# Shaping a minibinder against elongation factor P

The target, bacterial elongation factor P: MKISTNQFKNGTKLVIDNAPCSIIEHEFHKPGKGQAVMRVKYKNLLTGNTNDKTFKSGESVESADVSHKEMEFLYKDNDSWHFMDKNNYEQIEVSESQMGNASKWLVGQETCEVVLWNGQPILVNPPVIVELKIVKAEPGVKGDTVSGATKTAKLETNVEVQVPLFVNENEIIKVDTRDMTYVGRAKS

The starting binder, a 67-residue helical design: QRRINFSERQKERLRRAFERVLKRALKNGKKGPKIVKNLKKWAEKRGLDFLRDQFEDVLEEIERRLQ

A model of the two together, with the target as the first chain:
């Protein structure tokens, strides 16, 4: 589907250079002489990069069919990560490559934001805070006198994080998925 | 016949995820049976047989309420 530059608004989704992009800013400009133009600042949704582009006023541009859905992670099998839309209960499958970094954080029940382009998942954003079980952690190191000392804990998703020495194997902990940091123990 | 070996913890997570959906289906009146039947079909295709009784129990309750 094509749209004209006079329909551009912040948040409009366009195909630019074969990528889905979102308009951040737009400005119509009619010089005293010369052609009216639409100046656009946009974000490439695949790369996250911000770029500028100038279109001729009235130019037709391919729209990008982009949607943002709140979905619950159900389970992973050998081929796919399975999600369910929280509003209409439809399921989608996301490949390992489409999961990216989000695969580190999910065990089931997490609400994720899934970004789709032409019905295909292109980005999965995990929750900021997840609760994960420690599957391996050494006891605290004897003789360690350094205040604030930490140790490595392996989580049920095979991710390793630093935890305080008092945190033990088999405990469920809260982790910030943005920087992979221990936040606290999960409440019982 | 099981197709995937789920841990008991994974099974419980799935039961809880569907518990929320099935609770809403109970409140949807005439739309509820279709929601549950679609979920049951989806689960059967993926070998999630441990969920079958959960879906069937709710479907029976919805149909009872609609009589």
């Amino acid at each position: 589907m094509k749209i004209s530059t006079n329909q551009f608004k912040n948040g409009t989704k366009l195909v630019i250079d074969n990528a889905p992009c979102s308009i951040i800013e737009h400005e119509f400009h009619k010089p005293g002489k010369g052609q009216a133009v639409m100046r656009v600042k946009y974000k490439n949704l695949l790369t996250g990069n911000t770029n500028d582009k100038t279109f001729k006023s009235g130019e037709s541009v391919e729209s990008a069919d982009v949607s943002h859905k709140e979905m619950e992670f159900l389970y992973k099998d050998n081929d796919s990560w399975h999600f369910m839309d929280k509003n209409n209960y439809e399921q989608i499958e996301v490949s390992e490559s489409q999961m990216g970094n989000a695969s580190k954080w999910l065990v089931g029940q997490e609400t994720c934001e899934v970004v789709l382009w032409n019905g295909q998942p292109i980005l999965v954003n995990p929750p900021v805070i997840v609760e994960l079980k420690i599957v391996k952690a050494e006891p605290g190191v004897k003789g360690d006198t350094v205040s604030g000392a930490t140790k490595t804990a392996k989580l049920e998703t095979n991710v390793e994080v630093q935890v305080p020495l008092f945190v033990n194997e088999n405990e469920i902990i809260k982790v910030d998925t943005r920087d992979m940091t221990y936040v606290g123990r999960a409440k019982s | 016949q099981r197709r995937i070996n789920f841990s008991e913890r994974q099974k419980e997570r799935l039961r809880r995820a569907f518990e929320r959906v099935l609770k809403r289906a109970l409140k949807n009146g005439k739309k509820g049976p279709k929601i549950v039947k679609n979920l049951k079909k989806w689960a059967e295709k993926r070998g999630l047989d441990f969920l079958r009784d959960q879906f069937e129990d709710v479907l029976e309750e919805i149909e009872r309420r609609l009589q």

The site lies mostly on the target's strands, where Leu74, Tyr75, Met84 and Tyr89 offer a largely nonpolar surface and Glu72 and Glu93 add negative charge. A loop contributes Glu156. Every residue numbered above 67 here belongs to the target, and the rest belong to the binder.

All structures and binding changes are computed rather than measured, and reflect how a structure prediction model rates each variant's interface. Each step edits the best design so far, called the reference, and is compared with it.

## The first helix and the loop before it

Step 1 changes arginine 9 to isoleucine. Arg9, on the first helix, forms a salt bridge with target Glu156 and lies against the like-charged Lys133. Predicted affinity falls sharply, and the starting design remains the reference. The variant cannot be placed reliably on the target, so its contacts are unknown. Isoleucine cannot form a salt bridge, which suggests that the attraction to Glu156 outweighs any repulsion from Lys133.

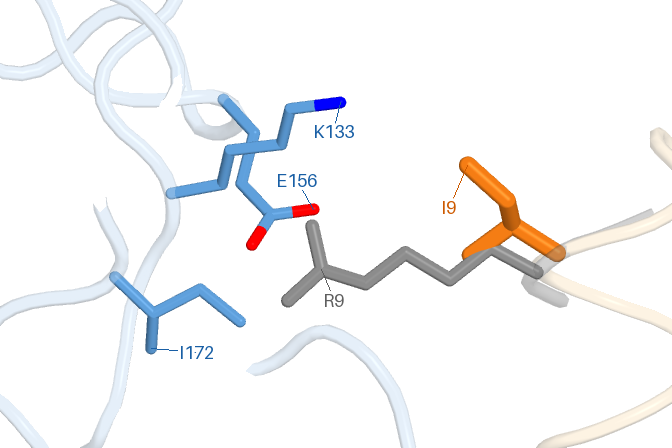
Arginine 9 (gray) to isoleucine (orange), with the variant overlaid on the earlier pose and target Lys133, Glu156 and Ile172 in blue. These views use one predicted model apiece and draw its polar contacts as dashes; a bond that most other predictions lack is treated as absent in the text.

Step 2 changes alanine 17 to serine. Ala17, farther along the same helix, only grazes target Glu72, Leu74, Met84 and Gln109. The variant is predicted to bind far better and becomes the reference. Ser17 makes a hydrogen bond to Glu72, and the likely benefit is that its hydroxyl gives the carboxylate a partner while adding little bulk.

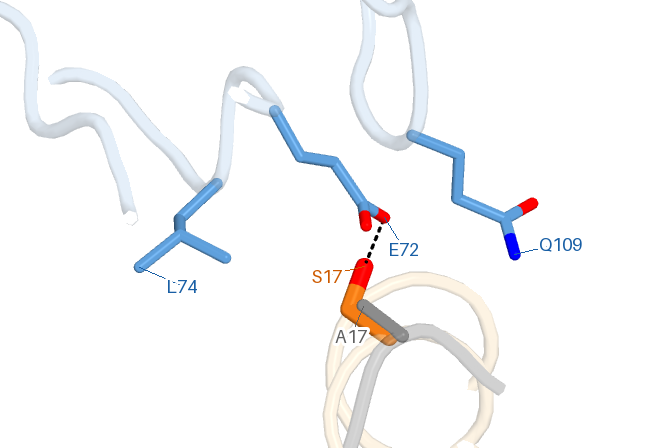
Alanine 17 to serine, with target Glu72, Leu74 and Gln109.

Step 3 combines isoleucine 4 to valine, arginine 16 to asparagine and arginine 24 to glutamate. Ile4, in the opening loop, rests on target Tyr75 and Asp77. On the first helix, Arg16 lies against Gln109, while Arg24 leans on Tyr89 and hydrogen-bonds to it. Predicted affinity rises, and all three edits enter the reference. Val4 keeps only Asp77, and Asn16 and Glu24 scarcely reach the old partners. These thinner contacts do not explain the gain, and no single edit can be credited.

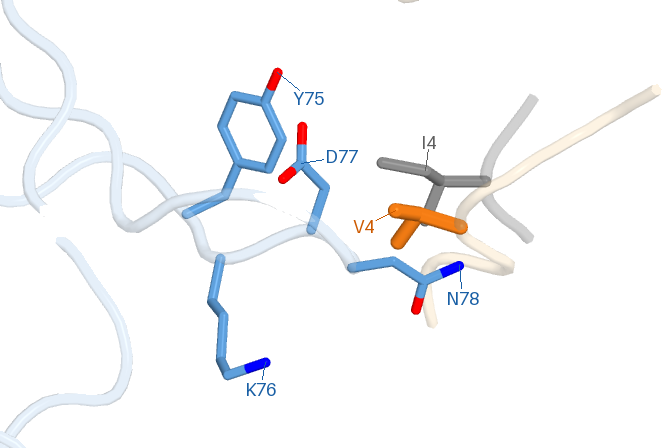
Isoleucine 4 to valine, with target Tyr75, Lys76, Asp77 and Asn78.

## The second helix and the loop after it

Step 4 changes arginine 46 to lysine. Arg46, on the second helix, forms a salt bridge with target Glu93. Predicted binding is essentially unchanged, so the reference keeps arginine. Lys46 preserves the bridge and also meets His82, suggesting that either positive side chain serves.

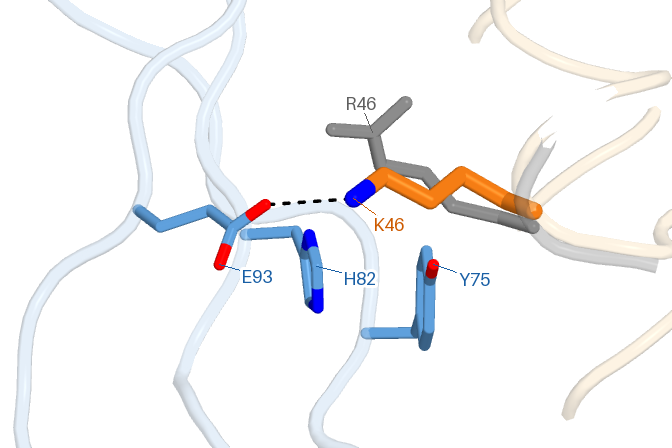
Arginine 46 to lysine, with target Tyr75, His82 and Glu93.

Step 5 combines leucine 39 to isoleucine, alanine 43 to leucine and leucine 48 to aspartate. On the second helix, Leu39 brushes target Met84, Tyr89 and Gln91, and Ala43 has no lasting partner. Leu48, in the following loop, sits against Tyr75. The result is a large predicted loss, and the edits are dropped. None of the new residues holds a target contact. Elsewhere, Arg13 loses its salt bridge to Glu156 and Phe18 leaves Met84, although Arg9 and Arg13 gain hydrogen bonds to the target backbone. This step alone cannot separate the three edits.

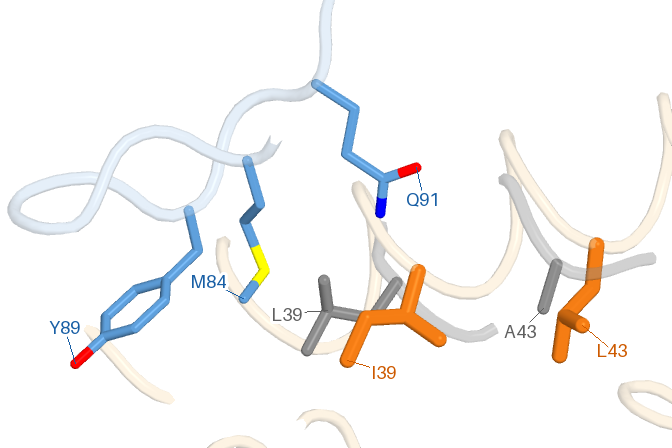
Leucine 39 to isoleucine and alanine 43 to leucine, with target Met84, Tyr89 and Gln91.

Step 6 changes only leucine 48 to aspartate, at the loop's contact with target Tyr75. The variant is predicted to bind far worse and is set aside. Asp48 loses Tyr75, the first helix shifts its contacts much as in step 5, and Phe18 also leaves Leu74. This edit is therefore sufficient for a large loss, probably because a short, charged side chain cannot replace leucine's nonpolar cover on the aromatic ring.

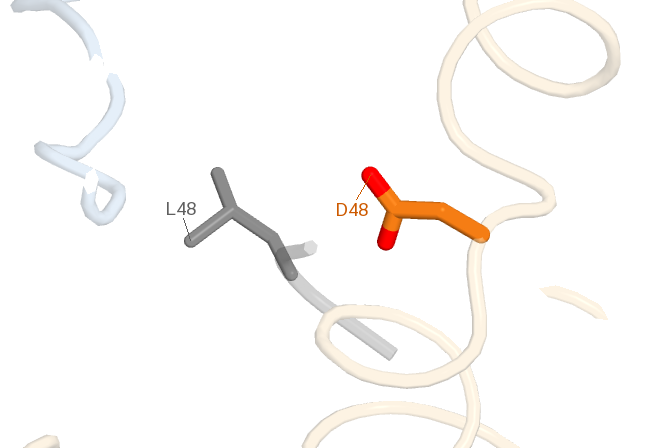
Leucine 48 to aspartate, with the old binder overlaid on the new pose and no target residue near enough to draw.

Step 7 changes tryptophan 42 to asparagine. From the second helix, Trp42 spans target Leu74, Tyr75 and Gln91. Predicted affinity falls, and tryptophan stays. Asn42 makes only glancing contact with Gln91 and is presumably too small and polar to cover this surface.

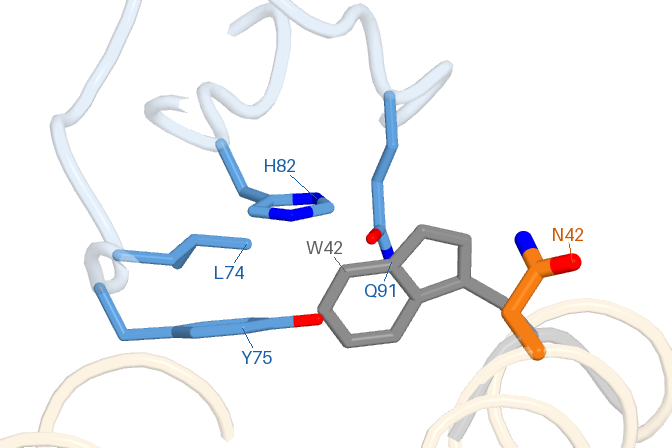
Tryptophan 42 to asparagine, with target Leu74, Tyr75, His82 and Gln91.

## Around target Tyr89 and Gln91

Step 8 changes glutamate 24 to proline. Glu24 only skims target Tyr89. A predicted loss follows, and the reference stands. Pro24 has no stable target contact, but little contact was there to lose. More likely, proline disturbs the first helix, since it lacks the backbone amide hydrogen used in helical hydrogen bonding.

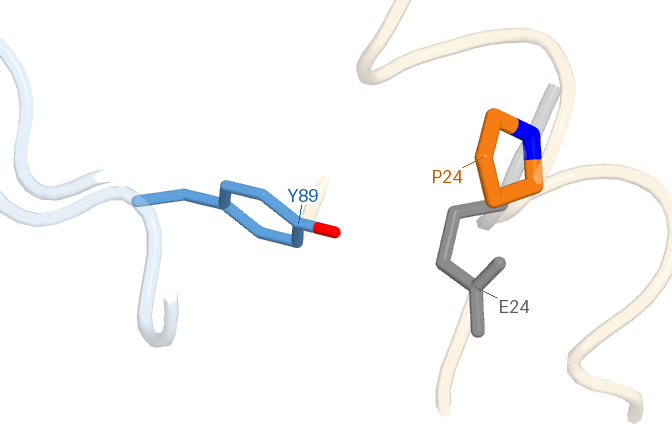
Glutamate 24 to proline, with target Tyr89.

Step 9 combines isoleucine 35 to phenylalanine, arginine 46 to lysine and leucine 51 to valine. Ile35, on the second helix, rests on target Tyr89, Arg46 pairs with Glu93, and Leu51, on the third helix, has no regular target partner. Predicted affinity hardly moves, and the edits are not kept. Phe35 still meets Tyr89, Lys46 behaves as in step 4, and Val51 stays off the target. Phe18 loses Leu74 and Met84, and Trp42 loses Tyr75. The contacts leave unclear why these losses carry no evident net cost.

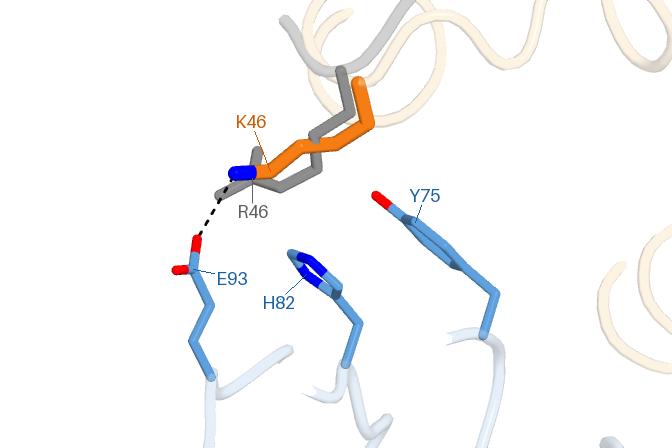
Arginine 46 to lysine within the combined variant, with target Tyr75, His82 and Glu93.

Step 10 combines lysine 37 to glutamate, tryptophan 42 to tyrosine and arginine 46 to lysine, all on the second helix. Lys37 has no persistent target contact, Trp42 covers Leu74, Tyr75 and Gln91, and Arg46 bridges to Glu93. The variant is predicted to bind about as well as the reference, which is retained. Glu37 remains unengaged, Lys46 meets Glu93 and His82, and Tyr42 lies on Gln91 and hydrogen-bonds to His82. Set beside step 7, this suggests that another large aromatic can serve at position 42, though the accompanying edits could mask a cost.

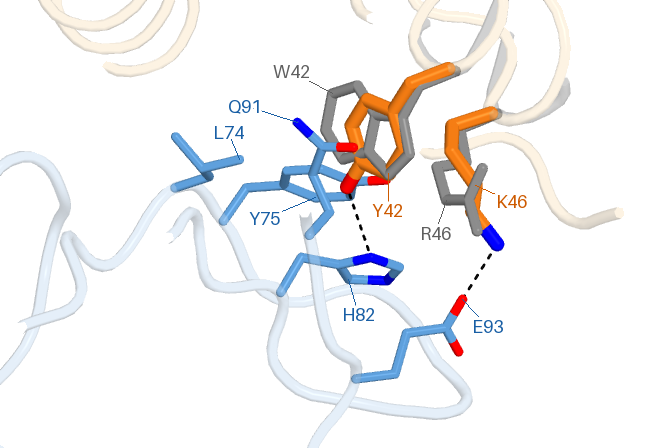
Tryptophan 42 to tyrosine and arginine 46 to lysine, with target Leu74, Tyr75, His82, Gln91 and Glu93.

Step 11 changes isoleucine 35 to glutamate, where the binder presses against target Tyr89. Predicted affinity drops, so Ile35 remains. Glu35 hardly reaches the ring. Because isoleucine and phenylalanine both maintain that contact, the position appears to prefer a nonpolar side chain.

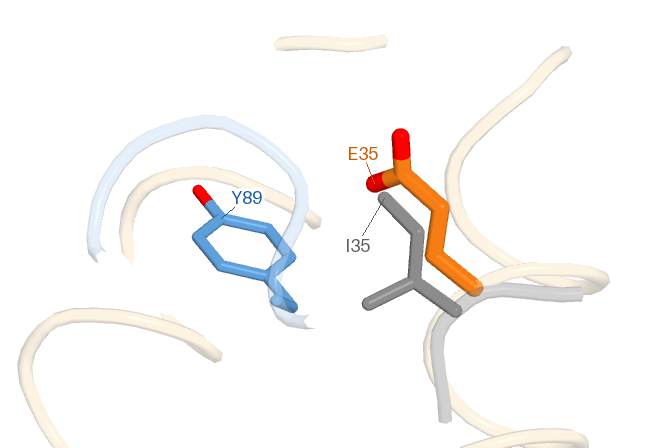
Isoleucine 35 to glutamate, with target Tyr89.

## Around target Leu74 and Tyr75

Step 12 changes phenylalanine 6 to methionine. Phe6, in the opening loop, lies against target Tyr75. There is no appreciable predicted change, and the reference keeps Phe6. Met6 holds the same contact, so an aromatic ring seems unnecessary here.

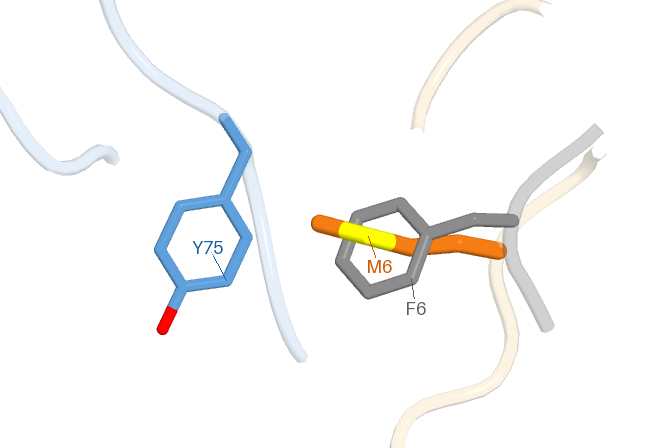
Phenylalanine 6 to methionine, with target Tyr75.

Step 13 changes phenylalanine 6 to leucine, at the same contact with target Tyr75. Predicted binding stays about level, and the edit is not adopted. Leu6 merely brushes Tyr75 and Lys76, while Val4 moves from Asp77 to Tyr75 and Trp42 picks up His82. These adjustments may compensate for the lighter contact.

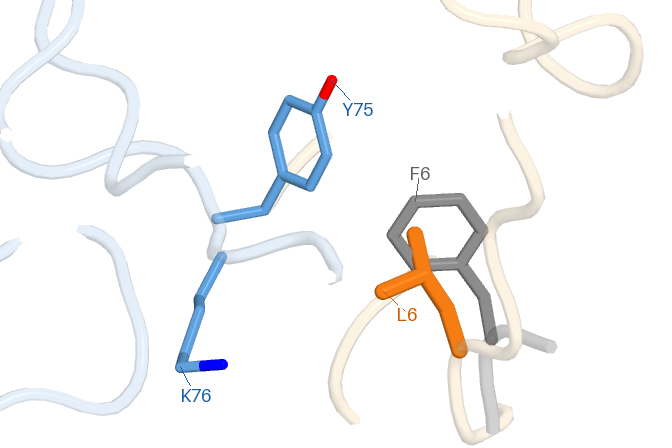
Phenylalanine 6 to leucine, with target Tyr75 and Lys76.

Step 14 changes leucine 14 to isoleucine. Leu14, on the first helix, nestles against target Leu74 and Tyr75. The variant is predicted to bind worse, so leucine is retained. Ile14 keeps Tyr75 but loses Leu74. The side chains are isomers, so shape is the likely cause: isoleucine branches closer to the backbone and fills the space differently.

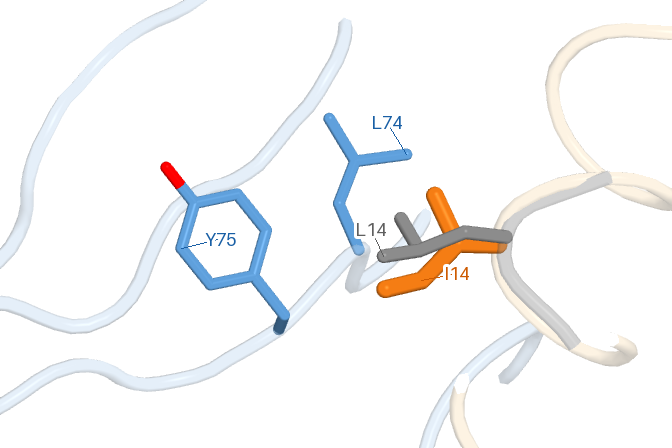
Leucine 14 to isoleucine, with target Leu74 and Tyr75.

Step 15 combines leucine 39 to isoleucine, arginine 46 to lysine and leucine 48 to aspartate. Leu39 grazes target Met84, Tyr89 and Gln91, Arg46 pairs with Glu93, and Leu48 covers Tyr75. Predicted affinity falls steeply, leaving the reference in place. Ile39 and Asp48 hold no target contact, and Lys46, lacking the salt bridge, lies against Tyr75 and His82 and hydrogen-bonds to the latter. Phe18 leaves Met84, while Arg13 gains Glu110 and Asn38 gains Asn88 and Tyr89. Given step 6, Asp48 is the probable main cause.

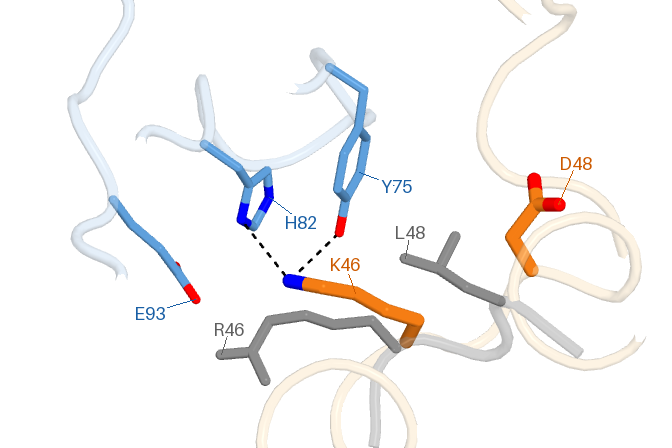
Arginine 46 to lysine and leucine 48 to aspartate, with target Tyr75, His82 and Glu93.

## The interface as a whole

The best design is the reference set in step 3, which is predicted to bind far better than the start and has a confidently modelled interface. It carries isoleucine 4 to valine, arginine 16 to asparagine, alanine 17 to serine and arginine 24 to glutamate.

Its sequence: QRRVNFSERQKERLRNSFERVLKEALKNGKKGPKIVKNLKKWAEKRGLDFLRDQFEDVLEEIERRLQ

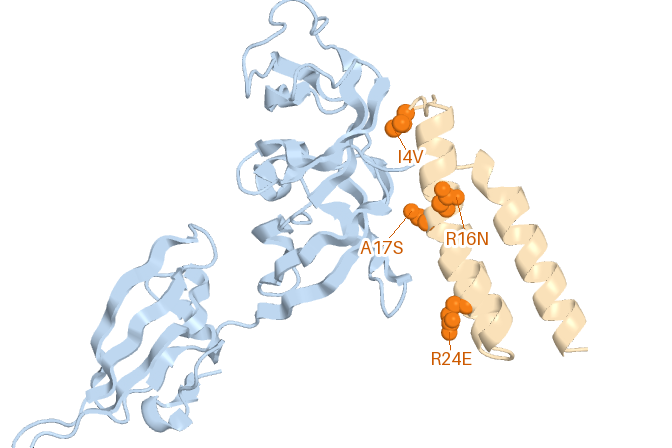
The final complex, with the target in pale blue, the binder in pale orange and side chains that differ from the start as orange spheres.

The predictions favor a binder that covers the target's nonpolar surface with leucine at 14 on Leu74 and Tyr75, leucine at 48 on Tyr75, a nonpolar residue at 35 on Tyr89 and a large aromatic at 42. Around this core, they favor serine at 17 for Glu72 and arginine at 9 for Glu156. Position 46 accepts arginine or lysine opposite Glu93, and position 6 accepts phenylalanine, methionine or leucine. Binder Arg13, Phe18, Arg20 and Val21 also contact the target, but their preferences are untested.

The predictions disfavor acidic residues at 35 and especially 48, isoleucine at 9 or 14, a small polar residue at 42, and proline at 24 within the first helix.